The binder, a nanobody, covered a patch of a GAF domain-containing protein made up of a short strand and the loops and helices around it. This surface offered a mix of hydrophobic, polar and charged side chains.

Target sequence: MMHDYQAMIDQLRESLNVDFIGLAMPSDLILQTDIHWRYVSGETNERYKKIELKKGKGVAGIVIKTGRDWIELDIESSSLQTHLFDFPIIRFEKLTNFIAVPLWKYNKVAAVLLIGNRSKRPFTLTMHEQLKTSIEQGLGAFYRKDVINSVKA

Starting nanobody: QVQLVESGGGLVQAGGSLRLSCAASERIDDFQVMGWFRQAPGKEREFVAAIRIVLDITDYADSVKGRFTISRDNNKNTISLQMNSLKPEDTAVYYCAAQDDLRYPLREEYYDHWGQGTQVTVSS

All structures and outcomes here were computed, so experiments might show different effects on binding. Residues are numbered sequentially along each chain, not by an antibody scheme. Each candidate was built on and compared with the template, the best design up to that point.

## Candidate 1: L102I and Y104K

With L102I and Y104K in CDR3, the nanobody was predicted to bind much worse. In the template, Leu102 formed backbone hydrogen bonds with target Asp69 and Ile71 and lay against Trp70. The binder's Tyr104 also paired with the backbone of target Ile71, touched Leu73 and Asp74, and hydrogen-bonded to Ser77. The candidate could not be placed reliably, and the two edits' effects could not be separated.

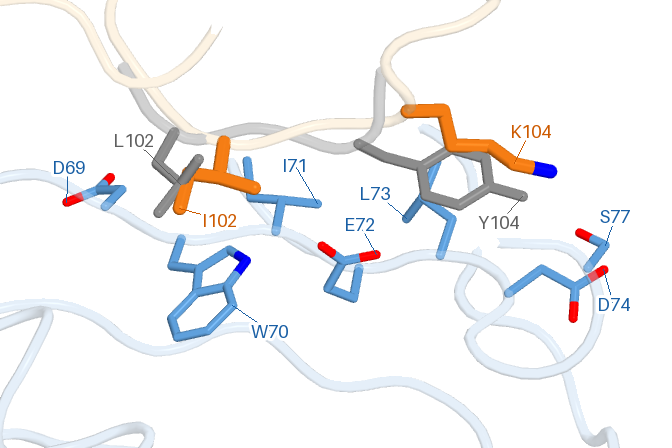
L102I and Y104K, with old side chains gray, new ones orange, and target residues including Trp70, Ile71 and Leu73 blue. In every panel, a dashed line is a polar contact in that particular model; the text counts only contacts that most of the models share.

## Candidate 2: E26F and R52G

Predicted affinity fell with E26F and R52G, and the binding position became uncertain. Glu26 in CDR1 had made no lasting contact, whereas Arg52 in CDR2 had formed a salt bridge with target Glu72. Losing that charge pair was the likelier cause.

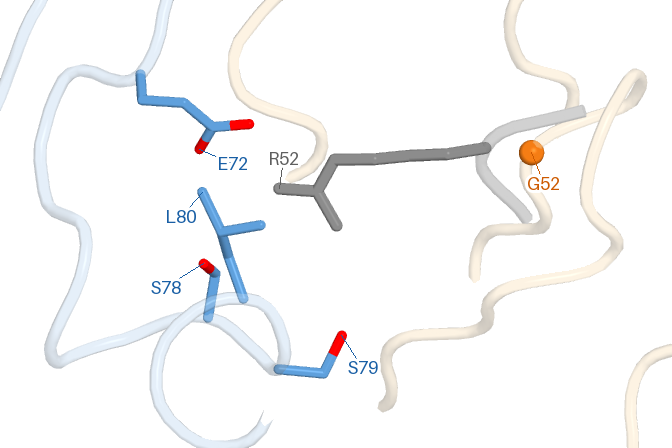
R52G near target Glu72 and Ser79, with the candidate overlaid on the template's pose.

## Candidate 3: L55G and Y110E

Combining L55G with Y110E made predicted affinity fall sharply. Leu55 in CDR2 had rested against target Ile62, Trp70 and Phe87, and Tyr110 in CDR3 against target Leu73 and Leu125. No dependable complex emerged, plausibly because both edits stripped away hydrophobic contact.

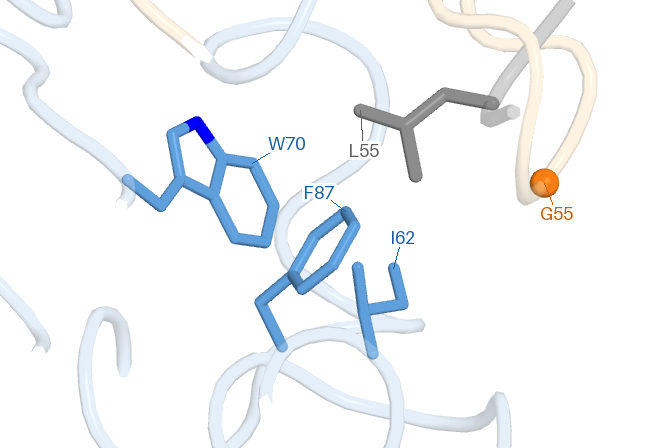
L55G beside target Ile62, Trp70 and Phe87.

## Candidate 4: L102F

The candidate carrying L102F alone was predicted to bind worse. Phe102 kept the contact with target Trp70 and the backbone bond to Ile71, but lost the one to Asp69. The ring may have fitted less easily than leucine.

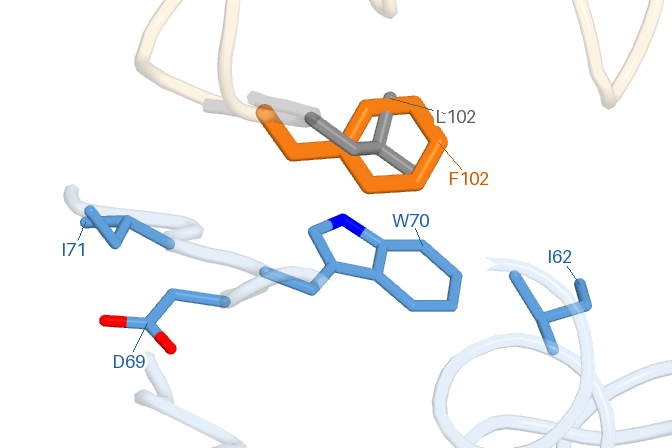
L102F beside target Asp69, Trp70 and Ile71.

## Candidate 5: Q32A and L102F

When Q32A accompanied L102F, predicted affinity was essentially unchanged, and the template was retained. In CDR1, Ala32 gave up the glutamine's contact with target Arg68, while the backbone of binder Asp30 gained a hydrogen bond to that arginine. Phe102 now held the backbone pairing with target Asp69 and Ile71 and touched Ile62, Thr66 and Trp70. Comparison with candidate 4 suggested that shortening residue 32 offset the cost of phenylalanine.

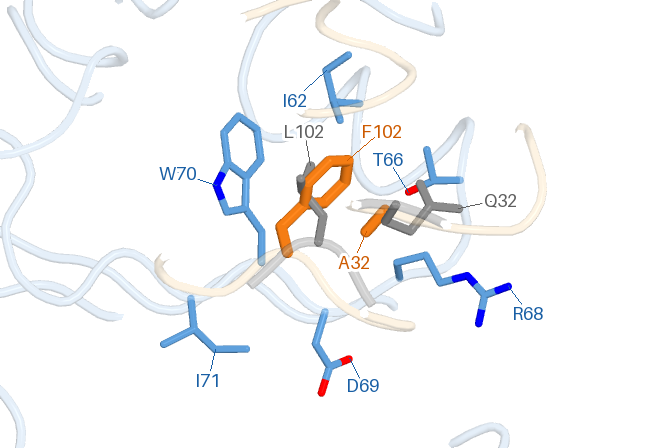
Q32A and L102F with target Thr66, Arg68 and Trp70.

## Candidate 6: V54N

V54N in CDR2 left predicted affinity about level and was not adopted. Asparagine lay against target Thr66 as valine had, suggesting that this spot tolerated a small polar side chain. Elsewhere, binder Asp101 gained contact with target Asp69, and binder Tyr110 lost target Leu125.

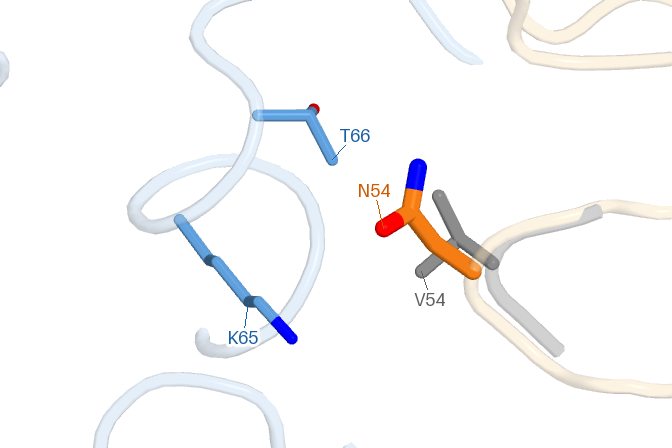
V54N next to target Lys65 and Thr66.

## Candidate 7: L102Y

Predicted affinity fell with L102Y. Tyr102 preserved the backbone bonds to target Asp69 and Ile71 and extended its packing from Trp70 to Ile71 and Glu72. These contacts did not explain the decline: touching more of the target was not enough.

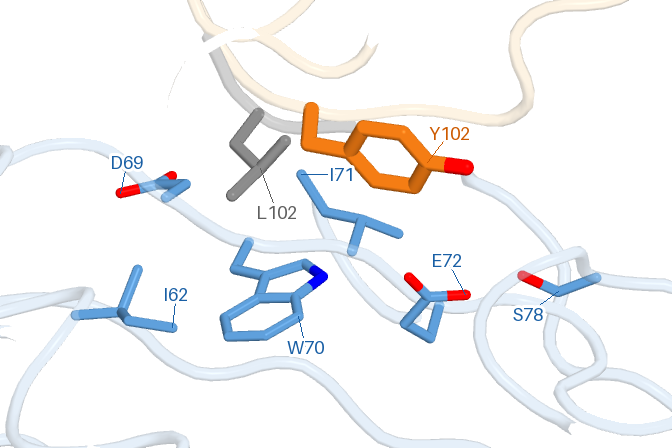
L102Y among target Asp69, Trp70, Ile71 and Glu72.

## Candidate 8: E26N and L106Y

The nanobody with E26N and L106Y was predicted to bind better and became the template. Leu106 in CDR3 had only grazed target Ser77, whereas the larger tyrosine settled against Ser78. Binder residue 26 made no persistent contact in either form, so L106Y was the more plausible contributor, although it was not tested alone.

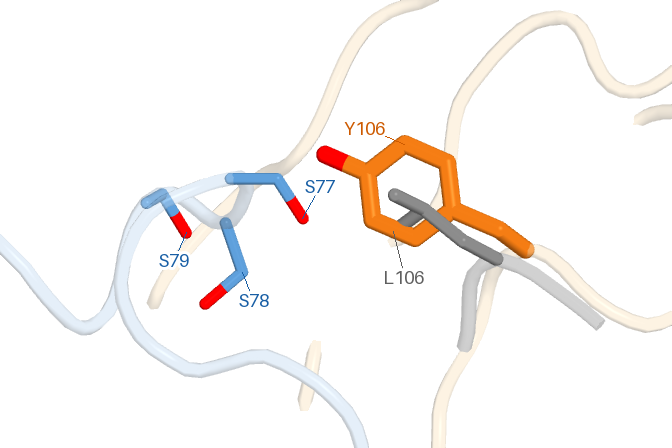
L106Y by target Ser77, Ser78 and Ser79.

## Candidate 9: I57L and Y104W

With I57L and Y104W, predicted affinity rose, and both edits were carried forward. Leu57 in CDR2 kept the contacts with target Ser79 and His83 and added Leu80. Binder Trp104 gave up the hydrogen bond to target Ser77, but retained the Ile71 backbone pairing and the contacts from Glu72 to Asp74 while also reaching Ser78. Broader packing at either site may have outweighed that loss and the loss of binder Thr58's backbone bond to target Ser79.

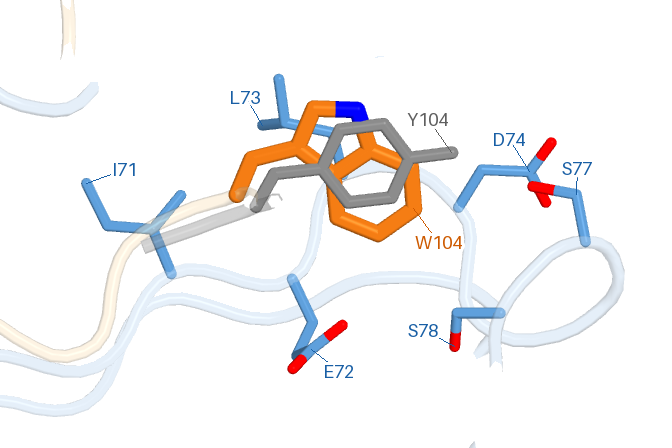
Y104W along target Ile71 to Asp74, Ser77 and Ser78.

## Candidate 10: D59N

The CDR2 edit D59N caused a steep fall in predicted affinity. Asp59 had hydrogen-bonded to both the backbone and side chain of target Ser79, but asparagine made no stable contact. Binder Trp104 also lost its backbone pairing with target Ile71. Since the two side chains are similar in size, the site probably depended on the carboxylate, whose oxygens both accept hydrogen bonds.

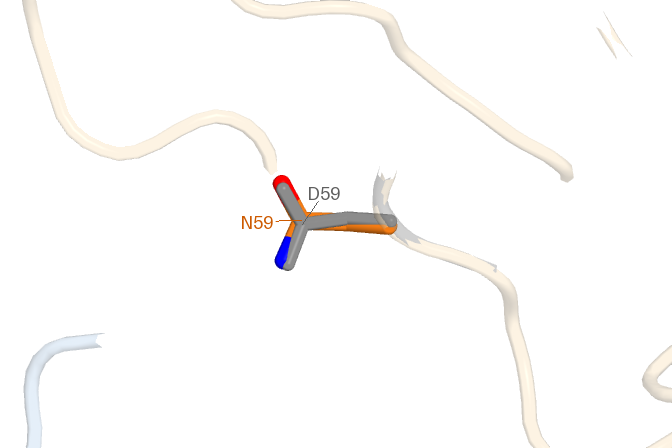
D59N, with the template binder overlaid on the new pose and no target residue near enough to draw.

## Candidate 11: L55Y

The L55Y candidate was predicted to bind far worse. Leu55 had nestled against target Ile62 and Trp70, and with tyrosine there was no trustworthy arrangement of the complex. This hydrophobic spot may have been unable to accommodate a longer ring with a polar tip.

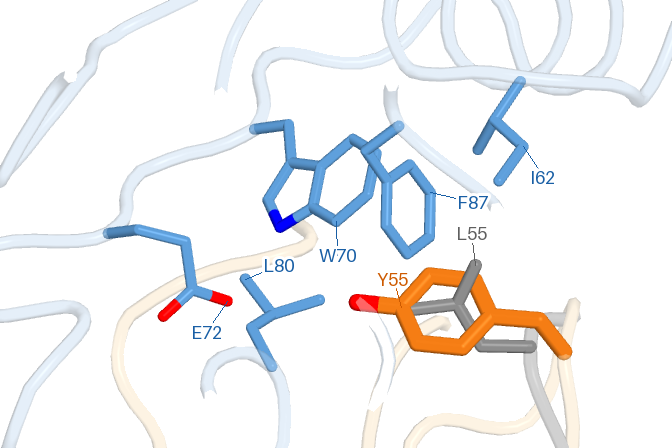
L55Y near target Ile62, Trp70 and Phe87.

## Candidate 12: L102F

Applied to the updated template, L102F lowered predicted affinity greatly. Phe102 still touched target Trp70, but its backbone bonds to Asp69 and Ile71 disappeared, as did the bond between binder Trp104 and target Ile71. In this setting, the ring appeared to pull CDR3 out of alignment with the strand.

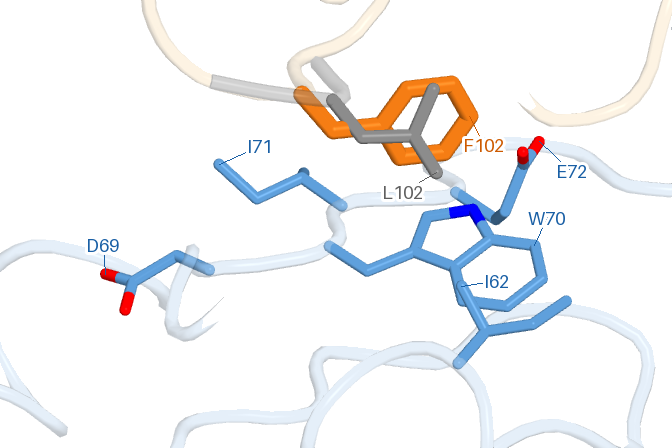
L102F with target Ile62 and Asp69 to Glu72.

## Candidate 13: Q32G

Predicted affinity rose sharply with Q32G, which joined the template. Gln32 had pressed against target Thr66 and Arg68, whereas glycine hardly reached Arg68. The gains lay elsewhere: binder Asp30 bonded through its backbone to target Arg68, binder Asp101 bonded to the backbone of target Asp69, and binder Arg103 met target His128. The same hydrogen bonds had appeared in candidate 5, with alanine here, suggesting that a small residue let the neighboring loops settle closer.

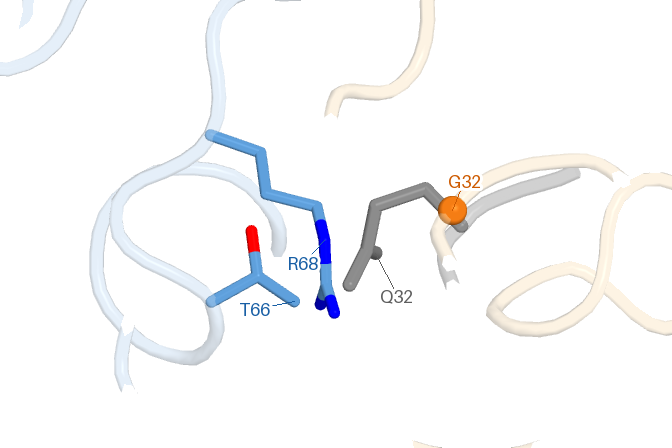
Q32G opposite target Thr66 and Arg68.

## Candidate 14: R52S and D101F

R52S together with D101F gave a nanobody predicted to bind much worse. Arg52 had bonded to target Glu72 and Ser79, and binder Asp101 to the backbone of target Asp69. Although phenylalanine removed a negative charge close to Asp69, any relief was apparently outweighed by the lost polar contacts. The new pose was too uncertain to confirm this.

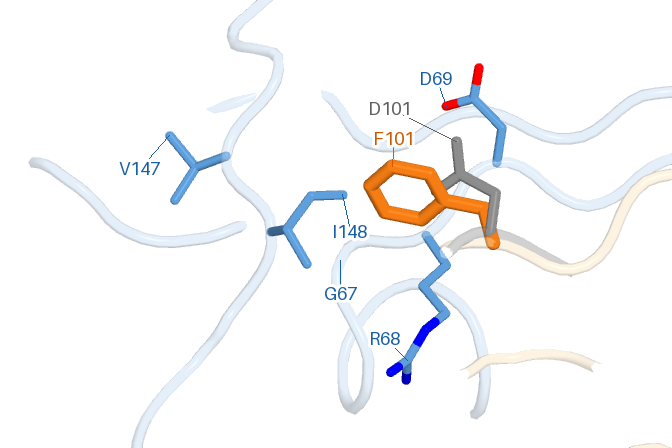
D101F near target Arg68 and Asp69, with the candidate overlaid on the template's pose.

## Candidate 15: F31R and Y106F

After F31R and Y106F, predicted affinity fell. Phe31 in CDR1 had only brushed target Arg68, and arginine put another positive charge beside it. Binder Phe106 touched target Ser78 but lacked tyrosine's hydrogen bond to the Ser77 backbone. Repulsion, the missing hydroxyl or both could have been responsible.

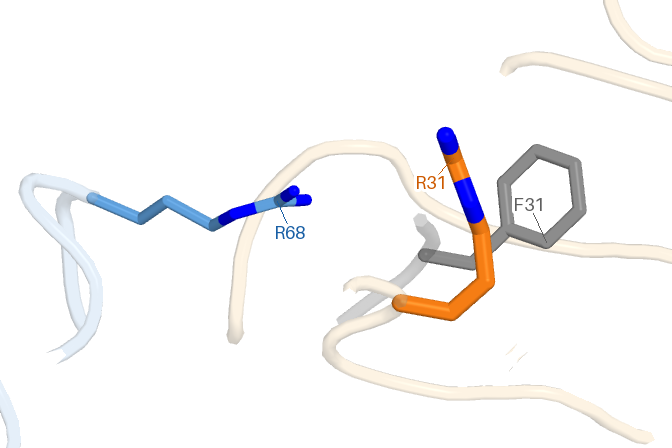
F31R beside target Arg68.

## Candidate 16: L102V and W104Y

The pair L102V and W104Y brought a large fall in predicted affinity. Both template residues had paired with the target strand, and the candidate found no reliable position. Tyrosine had supported that pairing in earlier templates, which cast more suspicion on valine. Like isoleucine in candidate 1, it branches next to the backbone and may have fitted poorly against target Trp70.

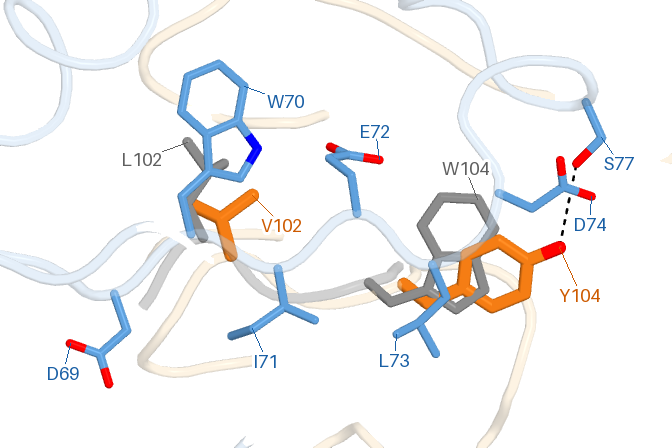
L102V and W104Y along target Asp69 to Asp74.

## Candidate 17: F31W and R103K

F31W with R103K made little difference to predicted affinity, and neither was kept. Trp31, like phenylalanine, only skimmed target Arg68. Binder Lys103 retained contact with target Ile71, losing both the His128 contact and the closeness to positively charged Lys132, changes that may have cancelled out.

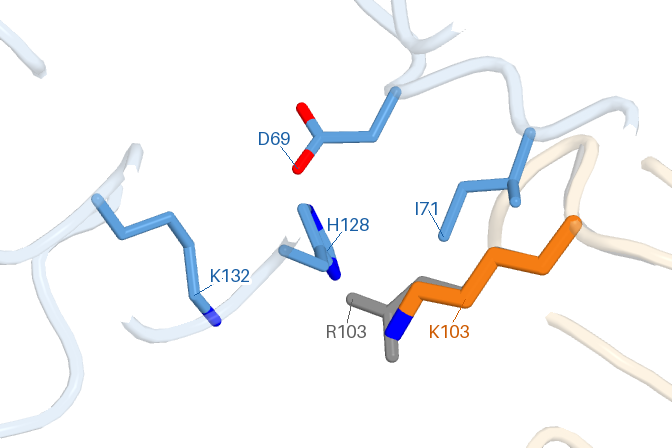
R103K near target Ile71, His128 and Lys132.

## Candidate 18: G32W and R52T

With G32W and R52T, the nanobody was predicted to bind far worse, and its placement was unresolved. Tryptophan added bulk where glycine had sat near target Arg68, while threonine could not reproduce the salt bridge to target Glu72. Either change could account for the result.

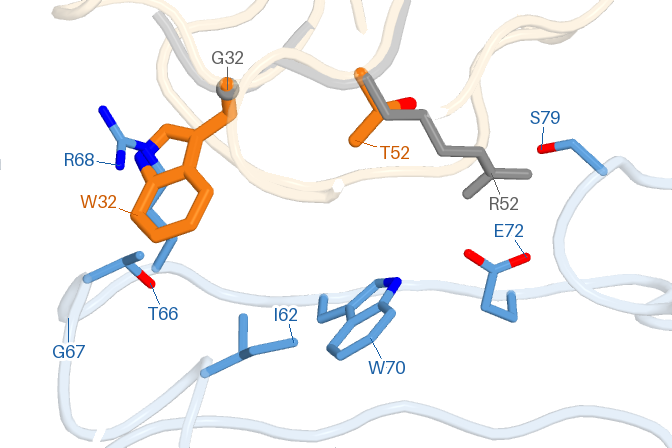
G32W and R52T near target Arg68, Glu72 and Ser79, with the candidate overlaid on the template's pose.

## Final design and target preferences

The best design was candidate 13, which carried E26N, Q32G, I57L, Y104W and L106Y. It was predicted to bind far better than the starting nanobody, and its interface was modelled with confidence.

Final sequence: QVQLVESGGGLVQAGGSLRLSCAASNRIDDFGVMGWFRQAPGKEREFVAAIRIVLDLTDYADSVKGRFTISRDNNKNTISLQMNSLKPEDTAVYYCAAQDDLRWPYREEYYDHWGQGTQVTVSS

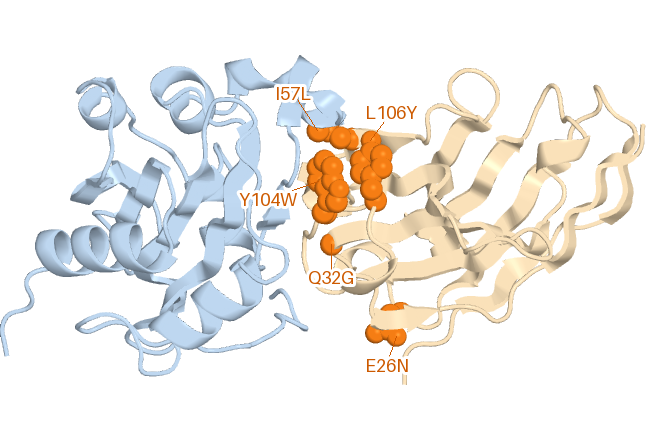
The final complex, with the target pale blue, the binder pale orange and side chains that differ from the start shown as orange spheres.

The predictions favored a CDR3 whose backbone paired with target Asp69 and Ile71 through binder positions 102 and 104. Leucine suited position 102 best, against target Trp70. Tryptophan at 104, tyrosine at 106 and leucine at 57 extended the binder's reach around target Ser77 to Leu80, although each arrived alongside another edit. In CDR2, the preferred residues were arginine at 52 for target Glu72, leucine at 55 for the hydrophobic patch at target Trp70, and aspartate at 59 for target Ser79. In CDR1, glycine at 32 was favored, apparently because it let the binder's backbone approach target Arg68.

On the binder side, the predictions argued against an aromatic ring at 102, tyrosine at 55 and asparagine at 59. Less directly, paired edits cautioned against replacing Arg52, cutting Leu55 down to glycine, or placing valine or isoleucine at 102, bulk at 32 or a positive charge at 31.